# Exploring a minibinder's interface with NikR

Our target was an archaeal protein containing the C-terminal nickel-binding domain of the transcription factor NikR.

Target sequence: MDMSQIITFSADAEFAQRLDTMTKETGYKNRSRFLRDAALNYNEQITSGDLENMEEGDIAEGTMVIYFQHESGKHLEKYRHIGEVNVHSYQHSCLSFSHSCVDTMQLNGKVSSIKSMIKGIRQTEGVDKVQFIISPKRDHGCC

Starting binder sequence: SNSWRDVIREGRARVTVEIEPDDDDRVEIRVRVTPDPGATPEDVEDGTRLAIAIVRFLRDIARPNQ

Structure prediction before any mutation:
Amino acid sequence: MDMSQIITFSADAEFAQRLDTMTKETGYKNRSRFLRDAALNYNEQITSGDLENMEEGDIAEGTMVIYFQHESGKHLEKYRHIGEVNVHSYQHSCLSFSHSCVDTMQLNGKVSSIKSMIKGIRQTEGVDKVQFIISPKRDHGCC
Amino acid sequence: SNSWRDVIREGRARVTVEIEPDDDDRVEIRVRVTPDPGATPEDVEDGTRLAIAIVRFLRDIARPNQ
Repeated sequence: MDMSQIITFSADAEFAQRLDTMTKETGYKNRSRFLRDAALNYNEQITSGDLENMEEGDIAEGTMVIYFQHESGKHLEKYRHIGEVNVHSYQHSCLSFSHSCVDTMQLNGKVSSIKSMIKGIRQTEGVDKVQFIISPKRDHGCC
Repeated sequence: SNSWRDVIREGRARVTVEIEPDDDDRVEIRVRVTPDPGATPEDVEDGTRLAIAIVRFLRDIARPNQ
């Protein structure tokens, strides 16, 4: 016999319409595809995505992007100096139309160290978005 | 409309999302994982991970102050 697991919760009466609006605004014709993609993307931002599937001692390399309010910048500086993470490059900009600061970093380090970094940054007041994109890896290349 | 139902497949597991009206100006959301015939334990695990991700997303957009 199959065995179903059920999770229930309640929401406001307009919840279903918000989902329909989100599906249309993102250009999806199929709600099921929208839900799958949205949930997986959200979960990657919360749980560090592909990093969760790697061993903690493995080395990951990639690009981190952080959108934040100006006053949070001083609280983020320490994350560039975690000794276990090697920051190859760093760029800071202020985006005048969106009124957000953005940091972009190329870095490598242990999966555990990068996860800790992402968690700390995401929990910092005034940080709007954190994303780490693992670099494609090739056997051979120009570098 | 205040009610809908979607089924998302993950291998040989199905994740069903149902939204139904409630008597109190609210809706109830149910997320269910059902194995298909021939599903392996890995299929069920994959479906469960997807269901958890869906629940996290839906709860976030359900909060009034978002």

All the structures and binding outcomes here were predicted by computation, not measured.

## The binder's helix and the loop beyond it

Let's begin with Glu42→Asp/Arg59→Met, which was predicted to be neutral for binding relative to the starting design. Binder position 42 had no steady target contact with either acid. At 59, methionine lay against the target's Phe9 just as arginine had, suggesting that this contact did not need a charge. The start remained the running best.

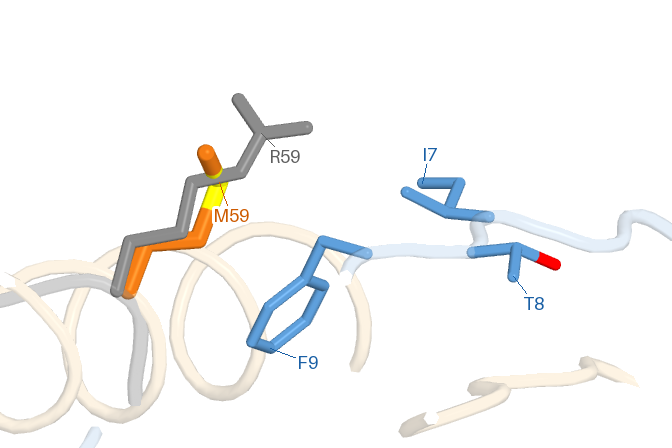
Arg59→Met near the target's Ile7, Thr8 and Phe9, with the old side chain in gray, the new one in orange and target residues in blue. In every panel, a dashed line is a polar contact in that particular model; the text goes by what most predictions agree on, which may be fewer bonds.

Following Val55→Phe, the complex showed essentially unchanged predicted binding. Valine had touched the target's Ile7, and the larger ring reached Phe9 too, while contacts with the target's Ser4 were lost elsewhere. Valine stayed.

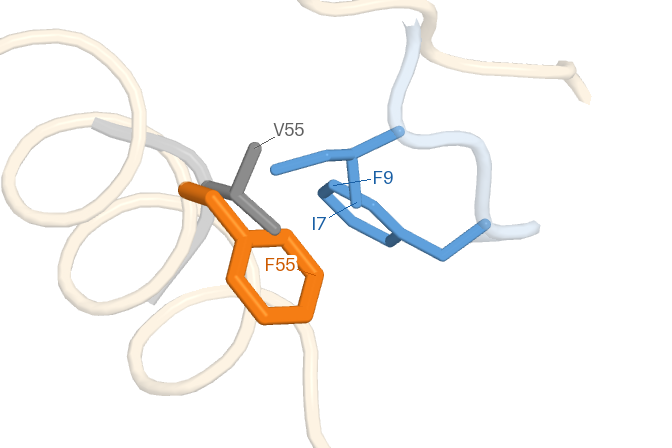
Val55→Phe beside the target's Ile7 and Phe9.

What Leu50→Phe/Ala62→Arg did to modelled binding was leave it about as it was. Phe50 kept the contact with the target's Leu40 and added Arg36. Arg62 reached beyond the target's Phe15 to Phe9 and Ala11, and hydrogen-bonded to the backbone of Ser10. So notice that new contacts need not make a better design. Neither mutation was kept.

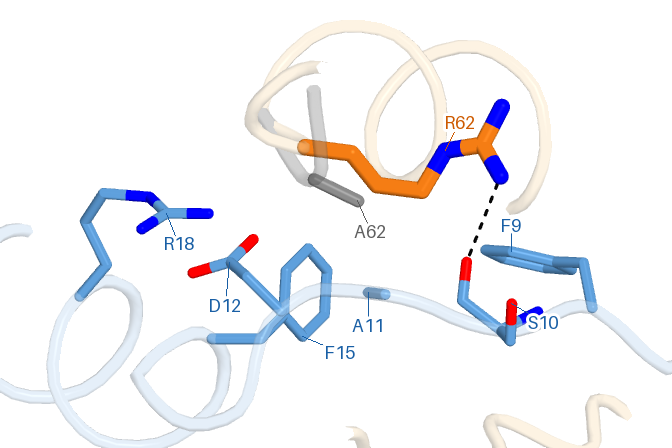
Ala62→Arg among the target's Phe9, Ser10, Ala11 and Phe15.

## The paired strand and the helix face

The thing to know about Val27→Ser is that it strengthened the predicted interaction. This position lay in the binder's third strand, which paired with a strand of the target. Serine preserved the backbone hydrogen bond to the target's Ala11 and, where valine had offered only nonpolar contact, added hydrogen bonds to the backbone of Asp12 and Ala13. A small hydroxyl plausibly suited this spot, where the target's strand gave way to a loop with backbone groups available. This candidate became the running best.

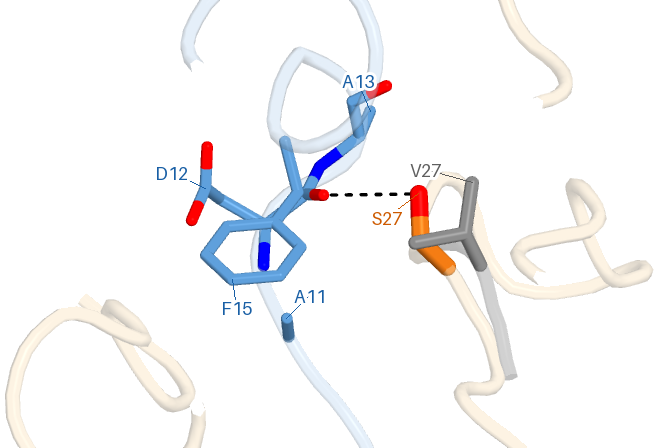
Val27→Ser with the target's Ala11, Asp12, Ala13 and Phe15.

When Ala53→Ile was introduced on the helix, the computed verdict was no real change. Alanine had touched the target's Asn43, and isoleucine covered Ala39 and Leu40 as well. There was evidently room for it, but no clear benefit, and it was not retained.

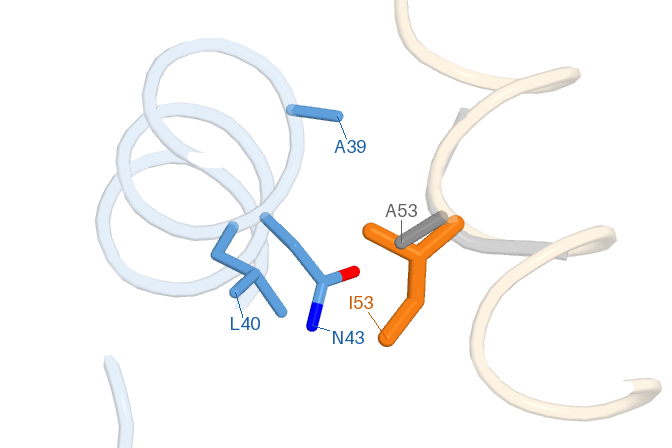
Ala53→Ile facing the target's Ala39, Leu40 and Asn43.

The binding call for Thr48→Leu/Ala62→Met was a large predicted loss. Beforehand, Thr48 in the binder's helix had no steady partner, and Ala62 rested on the target's Ala11. Afterwards, the binder could not be placed reliably on the target, so we have no new contacts to explain the loss and cannot blame either mutation alone. Both were dropped.

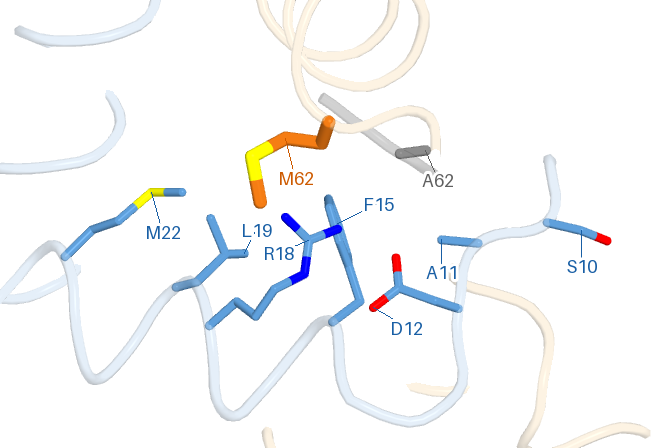
Ala62→Met, laid onto the earlier design's pose, near the target's Ala11, Phe15 and Arg18.

Ile19→Thr/Arg30→Trp was predicted to be strongly detrimental relative to the running best. Ile19, in the binder's second strand, had sat against the target's Phe15 and Ala16, and the smaller, polar threonine held on to neither. On the paired strand, Trp30 kept arginine's contact with the target's Thr8 but lost Ile6. Reduced hydrophobic contact is a reasonable explanation, though either mutation could have been responsible. The pair was discarded.

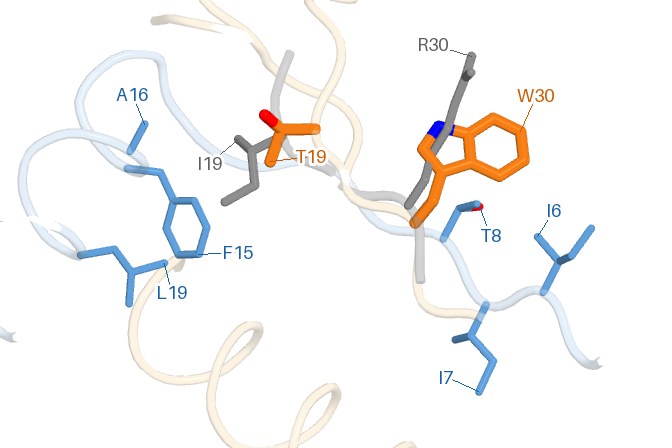
Ile19→Thr/Arg30→Trp with the target's Ile6, Thr8, Phe15 and Ala16.

Following Ala53→Gly/Leu58→Tyr, the complex showed severely impaired binding in the prediction. Leu58 had nestled among the target's Phe9, Phe15, Leu19 and Leu35. Tyrosine kept the aromatic partners but traded the leucines for the target's Ala11 and Asp12, hydrogen-bonding to the latter. Gly53 only grazed the target's Ala39 and Asn43, and glycine also tends to destabilize helices. Either effect may have mattered, and neither mutation went forward.

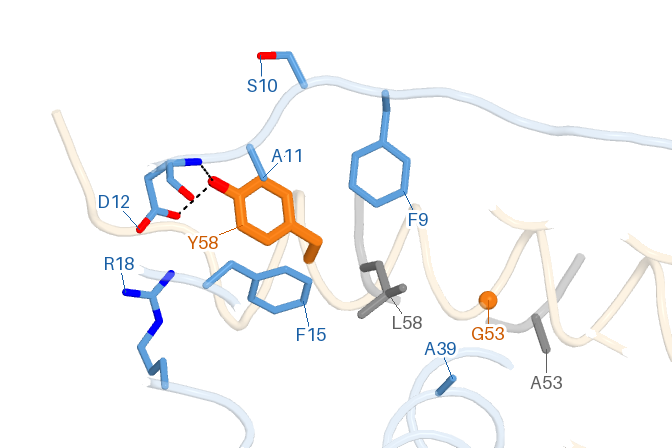
Ala53→Gly/Leu58→Tyr with the target's Phe9, Asp12, Phe15 and Ala39.

## Around the helix's end and the strand's beginning

What Ala62→Leu did to predicted binding was weaken it. This loop residue left the target's Ala11 for Phe15, Leu19 and Met22, and its backbone hydrogen-bonded to Arg18. That sounds attractive, but the binder's Ser27 lost its bond to the target's Ala13, and the binder's first strand lost contacts too. Perhaps accommodating leucine shifted the binder at a cost elsewhere. Alanine stayed.

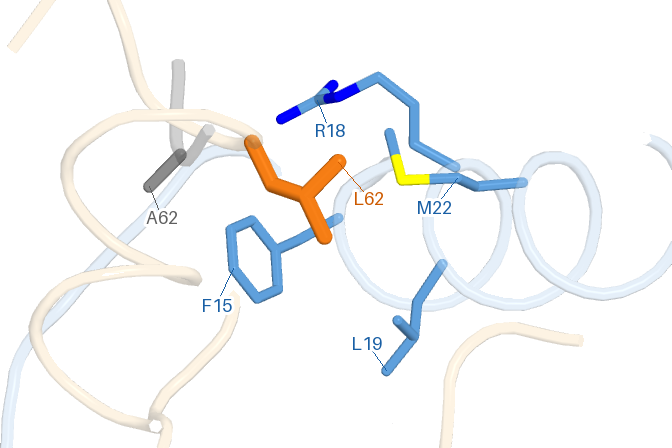
Ala62→Leu, with the old binder laid onto the new pose, beside the target's Phe15, Arg18, Leu19 and Met22.

The thing to know about Arg26→His is that it left the modelled interaction much the same. Both residues, early in the paired strand, merely skimmed the target from Ser10 to Ala13, so there was probably little to gain or lose. The running best stood.

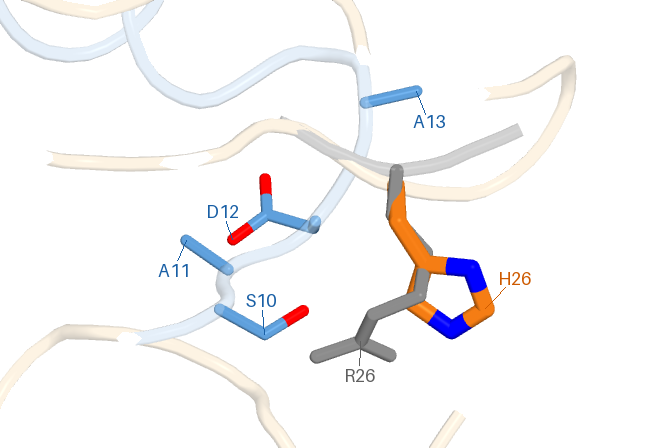
Arg26→His alongside the target's Ser10, Ala11, Asp12 and Ala13.

With Asp60→Met, near the end of the helix, the predicted verdict was no appreciable change. Aspartate had both touched and hydrogen-bonded to the target's Tyr42, whereas methionine only touched it. The mutation was not kept.

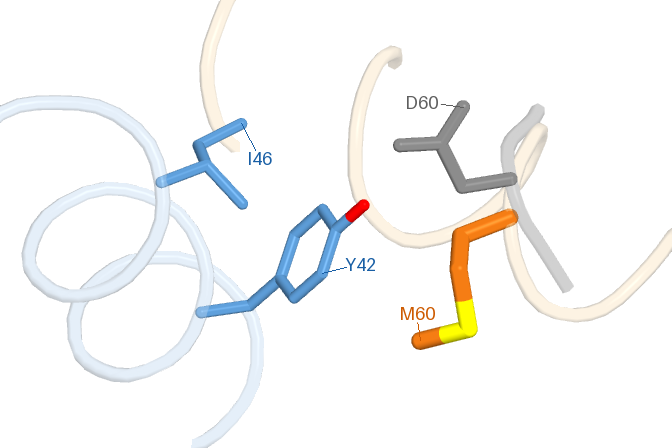
Asp60→Met near the target's Tyr42 and Ile46.

The computed binding call for Asp60→Ala was also no change. Even this short side chain stayed in contact with the target's Tyr42. Taken together, these candidates suggest that the hydrogen bond contributed little overall, although aspartate remained in the running best.

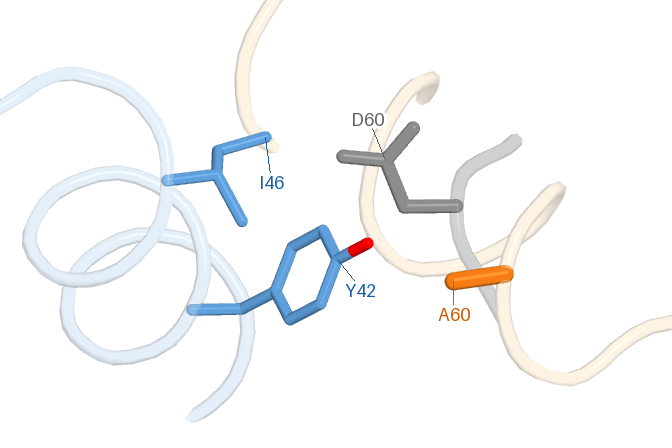
Asp60→Ala near the target's Tyr42 and Ile46.

## Facing the target's first helix

Trp4→Ile/Ile29→Val was predicted to be beneficial relative to the running best. In the binder's first strand, Ile4 kept tryptophan's contacts with the target's Ala16, Leu19 and Arg31, giving up Leu35 and a hydrogen bond to Asp20. The binder's Asp6 now touched that leucine. Val29 retained its backbone pairing with the target's Phe9 and its contacts with Phe9 and Phe15, while releasing Ser10 and Ala11.

The contacts alone don't explain the gain. Smaller, β-branched residues may have fitted these strands more comfortably, but neither mutation was tested alone. Both joined Ser27 in the new running best.

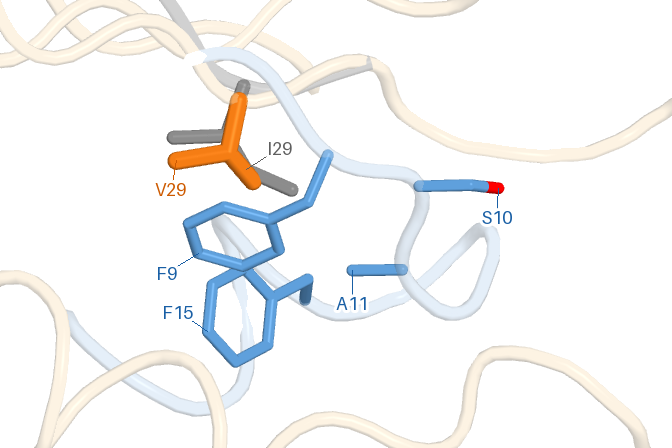
Ile29→Val with the target's Phe9, Ser10, Ala11 and Phe15.

Following Thr48→Ser/Ala62→Glu, the complex showed impaired predicted binding. Ser48 lost threonine's faint contact with the target's Gln5. Glu62 still touched the target's Ala11 and Phe15, but brought a negative charge close to its Asp12, and the binder's Arg63 lost hold of that aspartate. Repulsion is a plausible cause, though we cannot exclude a role for position 48. The candidate was set aside.

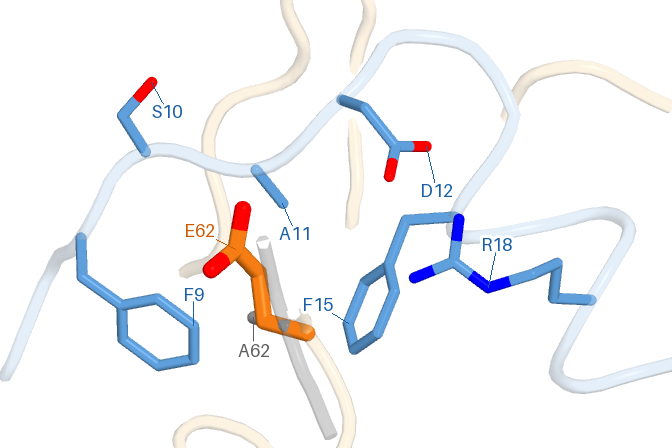
Ala62→Glu near the target's Ala11, Asp12 and Phe15.

What Asn2→Arg/Arg59→Met did to expected binding was leave it roughly unchanged. Near the binder's N terminus, asparagine had only brushed the target's Ala16. Arginine settled against it and formed a salt bridge with the target's Asp20, but also approached its positively charged Arg31, so attraction and repulsion may have cancelled. Met59 again preserved the contact with the target's Phe9. Neither mutation was adopted.

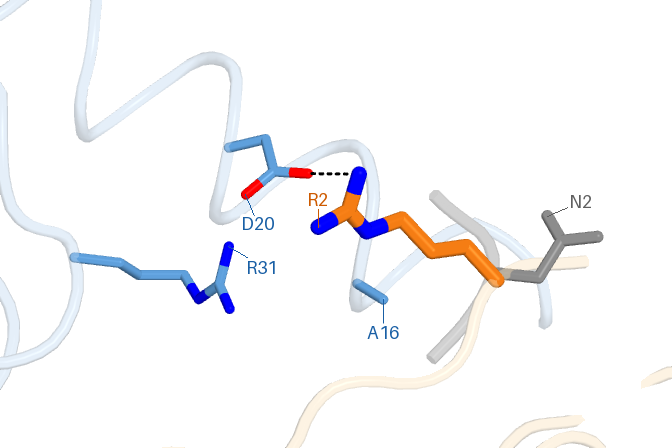
Asn2→Arg, with the old binder laid onto the new pose, near the target's Ala16, Asp20 and Arg31.

## Along the binder's helix and paired strand

The thing to know about Ile52→Arg is that it left the predicted interaction alone. Neither side chain at this helix position made steady contact with the target, which probably explains why such different chemistry was tolerated. Isoleucine stayed.

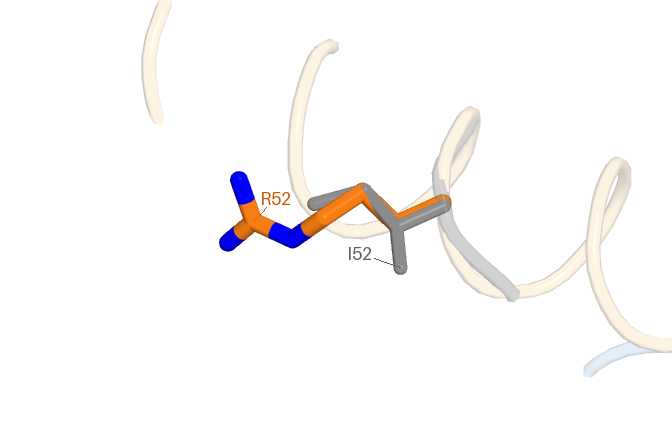
Ile52→Arg, with no target residue close enough to be drawn.

When Leu58→Arg was introduced, the verdict was a large predicted impairment. Arginine still reached the target's Phe9 and Phe15 but lost Leu19, and the binder's Ile4 and Asp6 lost contacts as well. Burying a charge among hydrophobic residues is usually costly. Recall that tyrosine here also brought a polar group and lost the target's Leu19: both candidates fit a preference for a compact, nonpolar side chain, and this one isolated the position. Leucine was retained.

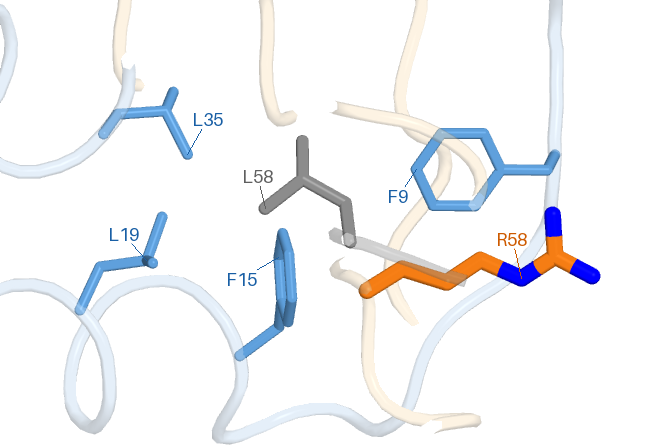
Leu58→Arg among the target's Phe9, Phe15, Leu19 and Leu35.

The binding call for Arg32→Glu was no predicted change. On the paired strand, arginine had lain against the target's Ser4 and Ile6. Glutamate kept the contact with the isoleucine and hydrogen-bonded to the serine, so this uncharged patch seemed to accept either charge. The mutation was not carried forward.

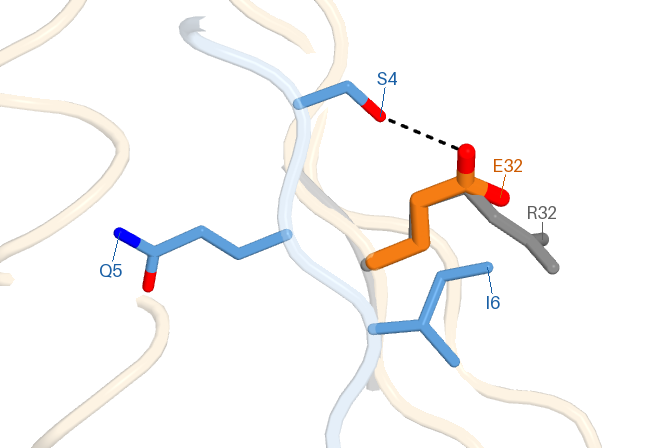
Arg32→Glu beside the target's Ser4, Gln5 and Ile6.

## The interface as a whole

The best design overall carried Trp4→Ile/Val27→Ser/Ile29→Val. Its predicted binding was far better than that of the start, and its interface was modelled with confidence.

Final binder sequence: SNSIRDVIREGRARVTVEIEPDDDDRSEVRVRVTPDPGATPEDVEDGTRLAIAIVRFLRDIARPNQ

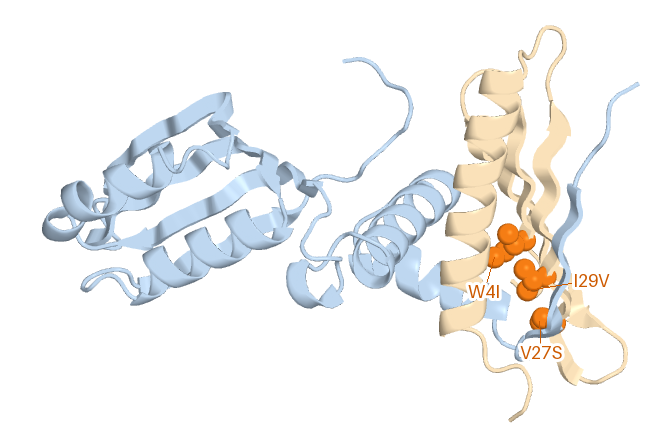
The whole final complex, with the target in pale blue, the binder in pale orange and the side chains that differ from the start as orange spheres.

So what did this target want from a binder? The predictions favored a paired strand, with binder positions 27, 29, 31 and 33 bonding backbone to backbone with the target's Ala11, Phe9, Ile7 and Gln5. At 27, they favored a small polar side chain able to reach the backbone of the target's adjoining loop.

Beside that strand, they favored nonpolar cover for the target's Phe9, Phe15 and Leu19. The evidence was clearest for the binder's Leu58, while support for its Ile4, Ile19 and Val29 came from paired mutations. The final model also placed the binder's Phe57 and Ile61 against the target's helices, and its Asp6 and Glu10 in salt bridges with the target's Arg31 and Arg36, although those positions were never varied.

The mutations tried at binder positions 26, 32, 52, 55 and 60 made little predicted difference. Position 62 called for more care: arginine was tolerated in one pair, but leucine hurt on its own, and methionine and glutamate appeared in losing pairs, leaving alanine the safest choice. Above all, the predictions argued against putting a charge at 58, and suggested caution about trading hydrophobic contacts around the target's Phe15 and Leu19 for polar ones.